# Mutating an antibody Fv against a RelE-family toxin

The target was a bacterial RelE-family toxin: MRIKWLRQALLDLDEVESYIARDNPVAAIGVVTKIVKMVSVLEKQPGLGRPGRVPGSKELVIPDTPFIVPYRVKDGLVQVLRVYHTSRRWPDNI

The starting Fv, with heavy (HC) and light (LC) chains each numbered sequentially: VH: EVQLVESGGGLVQPGGSLRLSCAASGFSIRKPEIHWVRQAPGKGLEWVASIFGNSIIISYADSVKGRFTISADTSKNTAYLQMNSLRAEDTAVYYCARDGRKTVGGKSTTVIEYWGQGTLVTVSS VL: DIQMTQSPSSLSASVGDRVTITCRASQSIDDYLAWYQQKPGKAPKLLIYSASNLQSGVPSRFSGSRSGTDFTLTISSLQPEDFATYYCQQDEYDPLTFGQGTKVEIK

Folding the sequences together gives this model.
């Protein structure tokens, strides 16, 4: 099943990199690379995430990071919706 | 100011190869998403490939997957499109383009905003 | 893949005319639609982003709107420099897709 990064998810990923890079540029690349690698697993295991906050969505928890990746399976695709920091308040609608 | 200049187009036989370059100025190619978009003579625009986050995410159109490779060299501030196994239907003007950031309702978004002038690739026997 | 269907494929109009071009997405793309103007031998130029937001430096006679999956570009009073081909483009889903284009010609 192919993976599609929605526009807002790409923007979130860029913001994660920029935020961490202020203090530690090497760690920023490492964290973003880990997120993308973990999301790539959904290609073969689209059911891996836990049930999401929004009906019809799932959440992939990124090990050893504070990040969660909401996604959904729609139109034969794994659609990556956002990249959230676990300590932030989530919107009621994604 | 933001500029994108494509080069490397030309005449090539079917099955041949070309490498297109997109020299950027006025910004670093490290951050924004860079696209290749092509336009066959007298036809519409077709997206070809994208590179995001200094090669973190790379995407290709199905028509070029396995034959074309997008890459970037941040030290030269240049993006590339390596085109292998070229076919007659690859004949087009190839544009390099960059996302711009916008604010809509107080939130950040992007759109393809900046375009080069294009470089012509002709695949003919 | 999301198909973007533009209509009409071409039109003829006079300076001062109101021109309307439509673009229909084959599925929901929210507001992730842009409009571009292209003149012969030139790169596309961004006019409208996020369906209805005017790009900086674009004249206010250009406007965009959305109703569901139907999007409209309007030129309220056509000027000589507006004779060009217009493309819509969605960027919600890969592959990014363009409409077929609408050529606006002098009557």
């Amino acid at each position: 099943m192919r993976i599609k990064w929605l526009r807002q998810a790409l923007l979130d990923l860029d913001e994660v990199e920029s935020y961490i890079a202020r203090d530690n540029p090497v760690a920023a690349i490492g964290v973003v690379t880990k997120i993308v690698k973990m999301v790539s697993v959904l290609e073969k295991q689209p059911g891996l995430g836990r049930p999401g906050r929004v009906p019809g969505s799932k959440e992939l928890v990124i090990p050893d990071t504070p990040f969660i990746v909401p996604y959904r399976v729609k139109d034969g695709l794994v659609q990556v919706l956002r990249v959230y920091h676990t300590s932030r308040r989530w919107p009621d609608n994604i | 100011e933001v500029q994108l200049v494509e080069s490397g187009g030309g005449l090539v036989q079917p099955g041949g190869s070309l490498r297109l370059s997109c020299a950027a100025s006025g910004f670093s190619i490290r951050k924004p998403e860079i696209h290749w978009v092509r336009q066959a003579p007298g036809k519409g625009l077709e997206w070809v490939a994208s590179i995001f986050g200094n090669s973190i995410i790379i995407s290709y159109a199905d028509s070029v997957k396995g034959r074309f490779t997008i890459s970037a060299d941040t030290s030269k501030n240049t993006a590339y499109l390596q085109m292998n196994s070229l076919r007659a239907e690859d004949t087009a003007v190839y544009y390099c383009a960059r996302d711009g950031r916008k604010t809509v309702g107080g939130k950040s978004t992007t759109v393809i905003e900046y375009w080069g002038q294009g470089t012509l690739v002709t695949v003919s026997s | 893949d999301i198909q973007m269907t533009q209509s009409p494929s071409s039109l003829s109009a006079s300076v001062g005319d109101r021109v309307t071009i439509t673009c229909r997405a084959s599925q929901s793309i929210d507001d992730y639609l842009a409009w571009y103007q292209q003149k012969p031998g030139k790169a596309p130029k961004l006019l409208i982003y996020s369906a209805s937001n005017l790009q900086s430096g674009v004249p206010s006679r250009f406007s965009g709107s959305r109703s569901g999956t139907d999007f409209t570009l309007t030129i309220s009073s056509l000027q000589p420099e507006d004779f060009a081909t217009y493309y819509c483009q969605q960027d919600e889903y890969d592959p990014l897709t363009f409409g077929q284009g609408t050529k606006v010609e002098i009557k």

All structures and effects on binding were computed, not measured.

## 1. HC Thr109→Met

The first mutant lengthened a side chain in CDR-H3. The starting design had no reliable pose, so Thr109 had no assignable contacts. Predicted affinity fell, and the mutation was dropped. The pose remained uncertain, leaving no structural explanation.

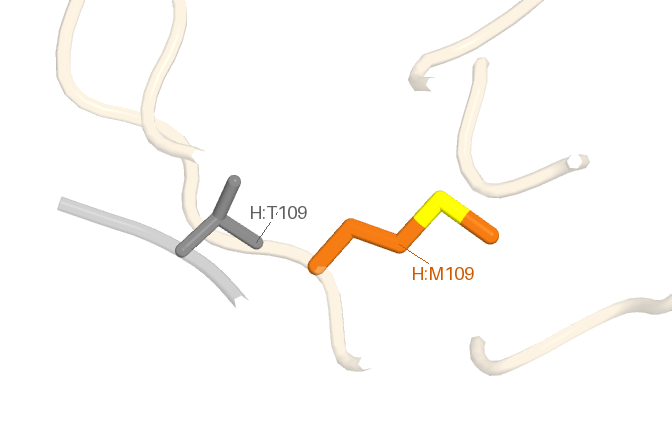
HC Thr109→Met, with the old side chain gray, the new one orange, and no target residue (blue in these close-ups) near enough to draw. In every panel, a dashed line is a polar contact in that particular model; the text goes by what most predictions agree on, which may be fewer bonds.

## 2. LC Gln27→Tyr

An aromatic ring replaced an amide in CDR-L1, where contacts were likewise unknown. This was predicted to be damaging, so Gln27 stayed. The model still could not place the antibody with confidence.

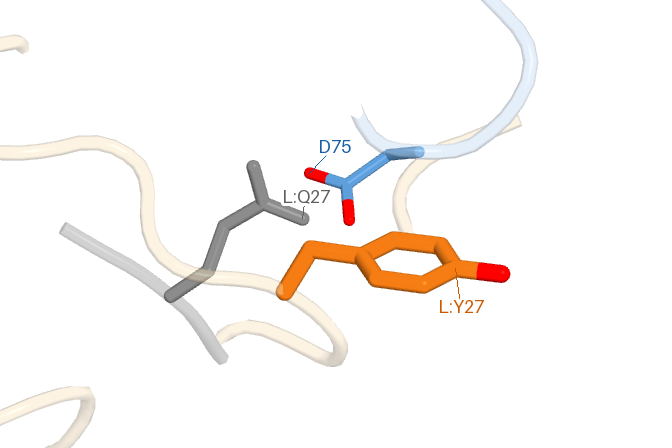
LC Gln27→Tyr beside target Asp75.

## 3. HC Glu33→Arg and LC Asp94→Ser

This mutant reversed a charge in CDR-H1 and removed one in CDR-L3, neither with established partners. Predicted affinity dropped and both were discarded. No dependable pose emerged, and either mutation could have been responsible.

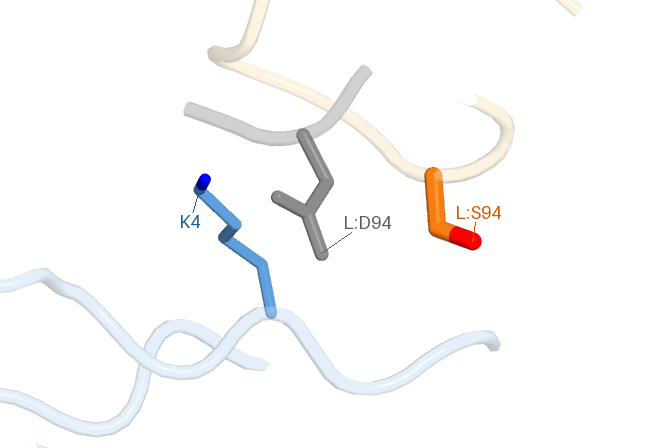
LC Asp94→Ser beside target Lys4.

## 4. HC Arg101→Ser

A long, basic CDR-H3 residue, its contacts unresolved, became small and neutral. The model predicted a damaging effect, and Arg101 was retained. With the pose still unsettled, the cause was unclear.

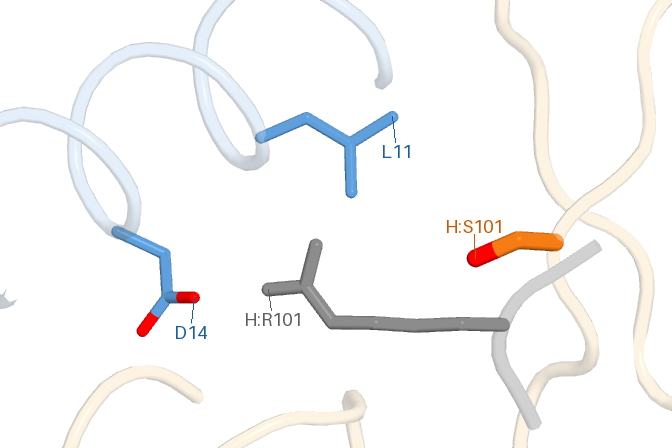
HC Arg101→Ser with target Leu11 and Asp14.

## 5. HC Ser108→Lys

Here CDR-H3 gained a positive charge at a serine with no assignable partners. Predicted affinity rose, making this mutant the working design.

A pose now emerged, with Lys108 grazing target Gln8, Leu11 and Glu15. Attraction to the acidic Glu15 may have helped, though the contact was faint.

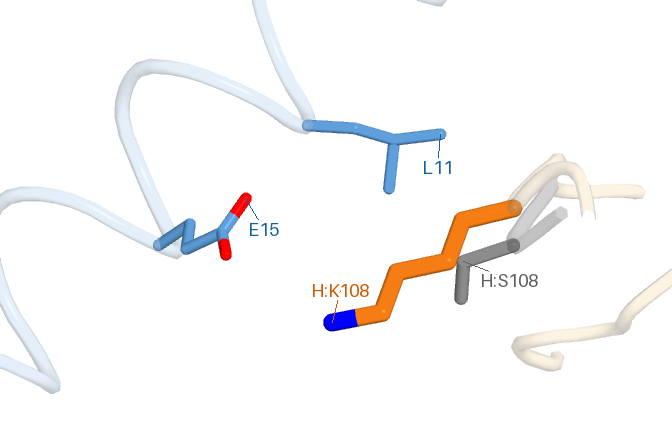
HC Ser108→Lys with target Leu11 and Glu15.

## 6. HC Thr110→Leu

Thr110, in CDR-H3, rested against target Leu11. Replacing it with leucine was predicted to be strongly advantageous, and the mutation joined Lys108 in the working design.

Leu110 packed against both Leu11 and target Arg7. HC Asp99 gained a salt bridge to Arg7, while LC Glu92 formed a backbone hydrogen bond with it and contacted target Leu6. Some contacts disappeared, including HC Arg30's salt bridge to target Glu17. The larger, nonpolar side chain probably suited Leu11 and the hydrocarbon stem of Arg7, helping seat that arginine among its polar partners.

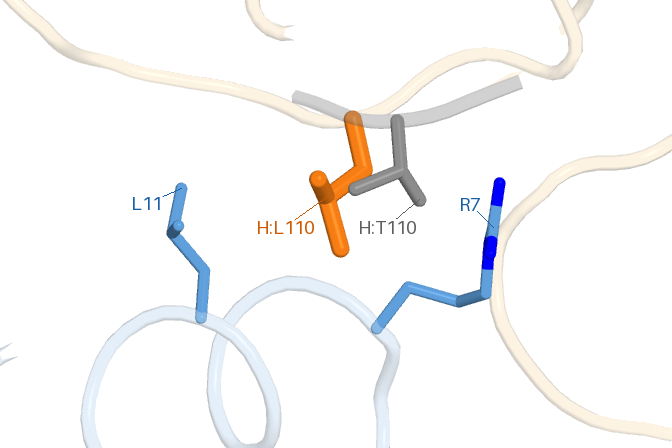
HC Thr110→Leu with target Arg7 and Leu11.

## 7. HC Lys31→Arg and HC Ile112→Pro

Lys31, in CDR-H1, formed salt bridges with target Asp14 and Glu17 and a hydrogen bond with Ser18. Ile112, in CDR-H3, only brushed target Arg7. Together the mutations were predicted to be tolerated, but offered no gain and were not kept.

Arg31 held Asp14 and Ser18 but lost Glu17, which HC Arg30 picked up, perhaps compensating. Pro112 remained at the fringe of Arg7.

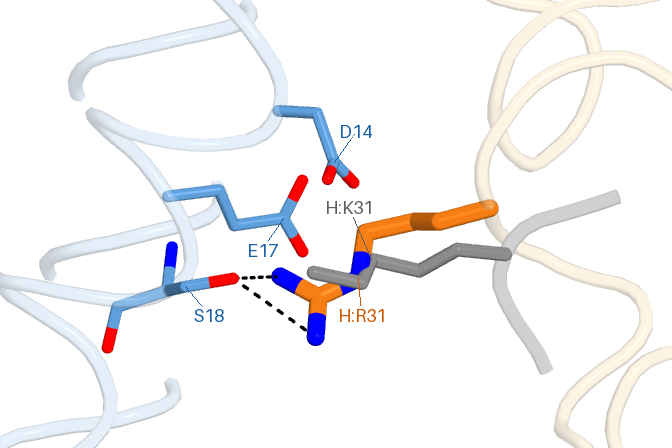
HC Lys31→Arg with target Asp14, Glu17 and Ser18.

## 8. LC Tyr93→Ala

The CDR-L3 tyrosine lay against target Lys4, Leu6 and Leu77. Trimming it to alanine lowered predicted affinity, so Tyr93 stayed.

Ala93 still touched Lys4 and Leu6 but no longer reached Leu77, and neighboring LC Glu92 lost a salt bridge to target Arg72. A methyl group probably covered too little of this largely nonpolar patch.

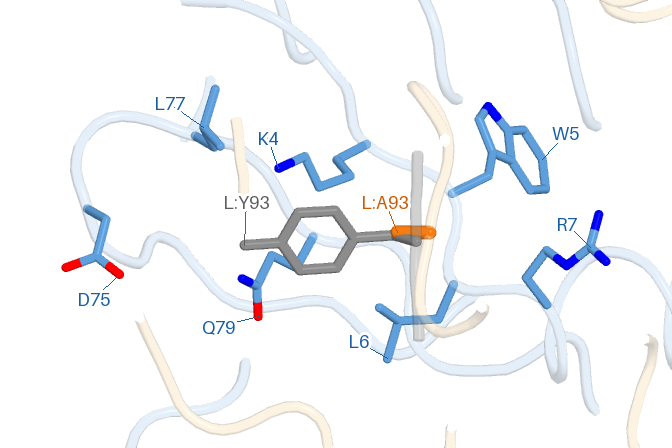
LC Tyr93→Ala near target Lys4, Leu6 and Leu77.

## 9. HC Phe52→Trp and LC Tyr32→Asp

Phe52, in CDR-H2, packed against target Leu10 and Asp14, while Tyr32, in CDR-L1, lightly touched target Gln8. The pair was predicted to be severely damaging and was rejected.

Trp52 contacted target Leu10, Leu13 and Val32, whereas Asp32 had no lasting partner. LC Glu92 lost its hold on target Leu6 and the Arg7 backbone, and HC Ile57 left Leu10. The antibody may have shifted unfavorably, but neither mutation could be blamed individually.

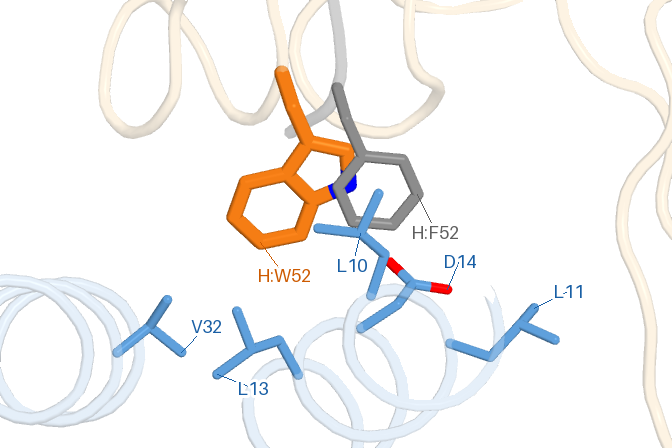
HC Phe52→Trp with target Leu10, Leu13, Asp14 and Val32.

## 10. LC Asp91→Asn

This mutation neutralized a CDR-L3 residue that formed a salt bridge with target Arg7. Predicted affinity held steady, and the working design kept Asp91.

Asn91 made only glancing contact with Arg7. The bridge may have been dispensable because HC Asp99 also paired with that arginine, or because HC Arg30's regained bridge to target Glu17 offset the loss.

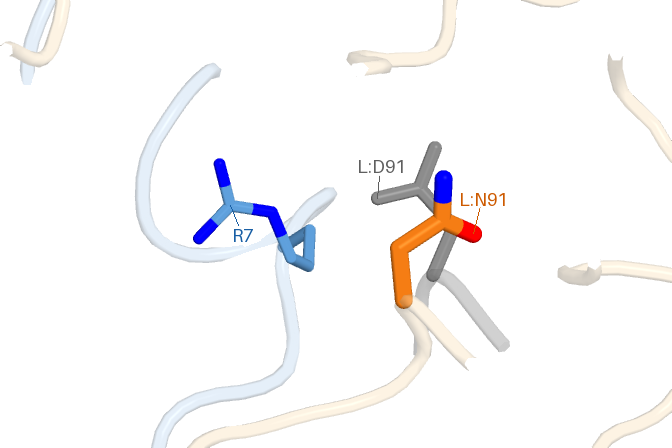
LC Asp91→Asn beside target Arg7.

## 11. HC Phe52→Arg

The ring lying against target Leu10 and Asp14 was swapped for a flexible, charged side chain. The model predicted this to be tolerated, without benefit, so Phe52 remained.

Arg52 packed against Leu10 and hydrogen-bonded to its backbone, while HC Lys31 lost its salt bridge to Asp14. Arginine's long stem apparently substituted for the ring, suggesting that aromaticity was not essential here.

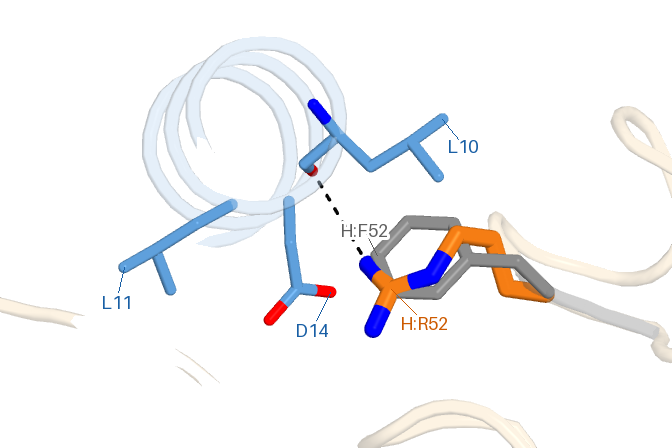
HC Phe52→Arg with target Leu10, Leu11 and Asp14.

## 12. HC Asn54→Met and HC Ser55→Ala

Two polar CDR-H2 residues, neither in sustained contact with the target, became nonpolar. The combination was predicted to be advantageous, and both entered the working design.

Met54 packed against target Glu17 and Ile29, and Ala55 against target Val32 and Val36. Covering this hydrophobic helical surface likely outweighed the loss of LC contacts with target Arg72 and Asp75. The two mutations' separate contributions were unknown.

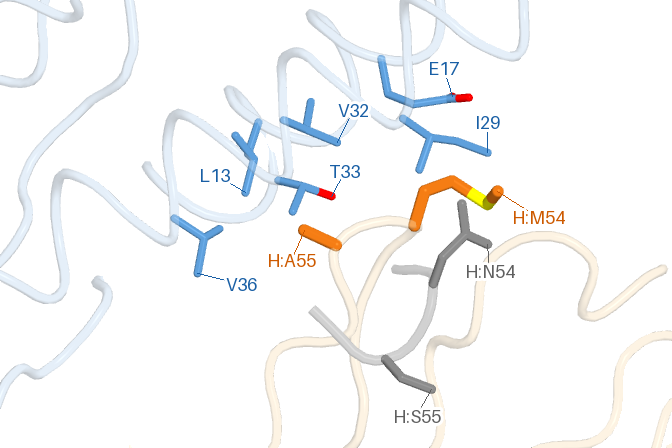
HC Asn54→Met and Ser55→Ala near target Glu17, Ile29, Val32 and Val36.

## 13. HC Lys31→Arg

This mutation returned alone, in the updated working design, where Lys31 still engaged target Asp14, Glu17 and Ser18. Predicted affinity fell, and lysine stayed.

Arg31 again kept Asp14 and Ser18 but missed Glu17. This time HC Arg30 did not step in, and HC Met54 and Ala55 lost contact with target Glu17 and Val32, respectively. Those differences may explain why arginine was tolerated in the earlier pairing but not here.

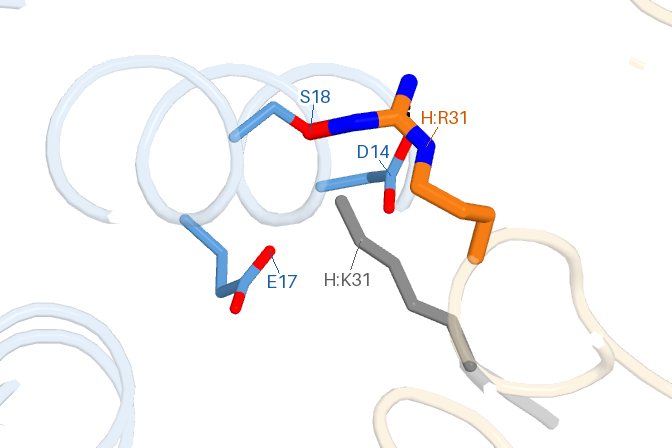
HC Lys31→Arg, as a single mutation, with target Asp14, Glu17 and Ser18.

## 14. HC Thr109→Val

Thr109 skimmed target Gln8 and Leu11, and valine exchanged its hydroxyl for a methyl group. The change was predicted to be damaging and was set aside.

Val109 made the same faint contacts, but HC Met54 came away from target Glu17 and Ile29. Since methionine at 109 had also fared worse, threonine's hydroxyl may have supported the loop, though the contacts did not establish this.

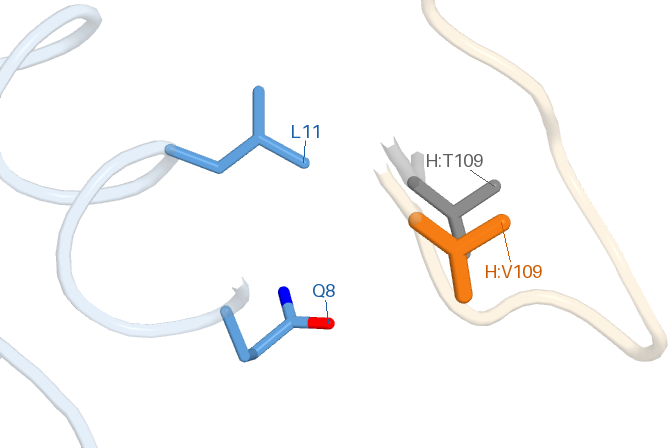
HC Thr109→Val with target Gln8 and Leu11.

## 15. HC Ile58→Thr

A CDR-H2 isoleucine with no persistent target contact became smaller and more polar. Predicted affinity fell sharply, leaving the working design unchanged.

Thr58 did not engage the target either, yet HC Met54 lost target Ile29 and HC Ala55 lost target Val32. Ile58 may have braced the loop from within the antibody.

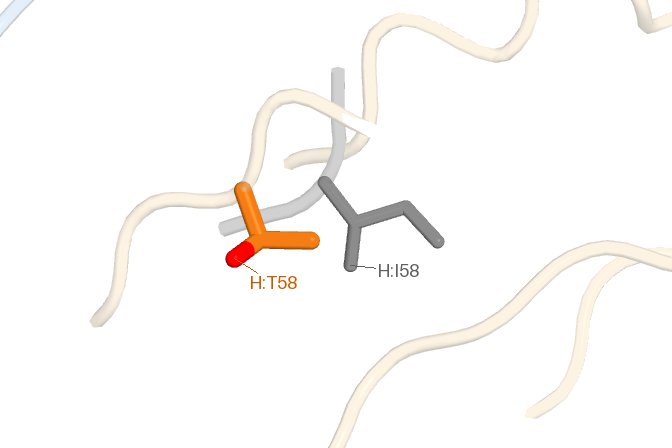
HC Ile58→Thr, with no target residue near enough to draw.

## What the predictions favored

The best design was mutant 12, carrying HC Asn54→Met, Ser55→Ala, Ser108→Lys and Thr110→Leu: VH: EVQLVESGGGLVQPGGSLRLSCAASGFSIRKPEIHWVRQAPGKGLEWVASIFGMAIIISYADSVKGRFTISADTSKNTAYLQMNSLRAEDTAVYYCARDGRKTVGGKKTLVIEYWGQGTLVTVSS VL: DIQMTQSPSSLSASVGDRVTITCRASQSIDDYLAWYQQKPGKAPKLLIYSASNLQSGVPSRFSGSRSGTDFTLTISSLQPEDFATYYCQQDEYDPLTFGQGTKVEIK

Its modelled interface was confident, and its predicted affinity was far above that of the starting design.

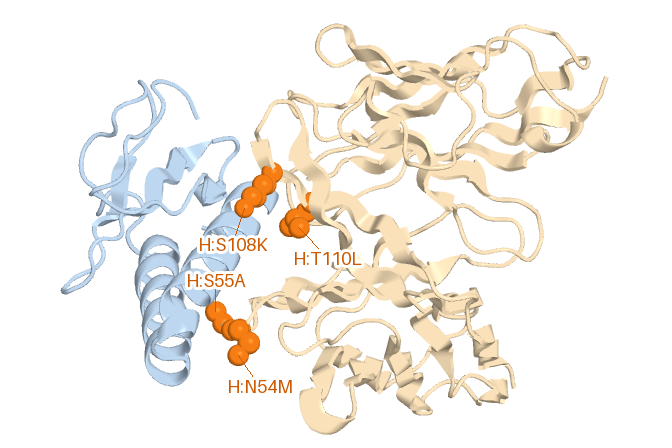
The final complex, with the target pale blue, the antibody pale orange and mutated side chains as orange spheres.

The predictions favored nonpolar coverage in three places: leucine at HC 110 against target Arg7 and Leu11, the HC Met54–Ala55 pair against target Ile29, Val32 and Val36, and a large side chain such as LC Tyr93 over target Leu6 and Leu77. At HC 52, either phenylalanine or arginine served against target Leu10.

Complementary charges completed the modelled interface. HC Lys31, Arg101 and Lys108 met the target's acidic Asp14, Glu15 and Glu17, while HC Asp99 and LC Asp91 paired with target Arg7, although Asp91's charge appeared optional.

The predictions argued against shrinking LC Tyr93 or HC Arg101, replacing LC Gln27 with tyrosine, putting methionine or valine at HC 109, using arginine at HC 31 in the final design, and combining HC Trp52 with LC Asp32. They also strongly favored isoleucine over threonine at HC 58, even though neither made steady contact with the toxin.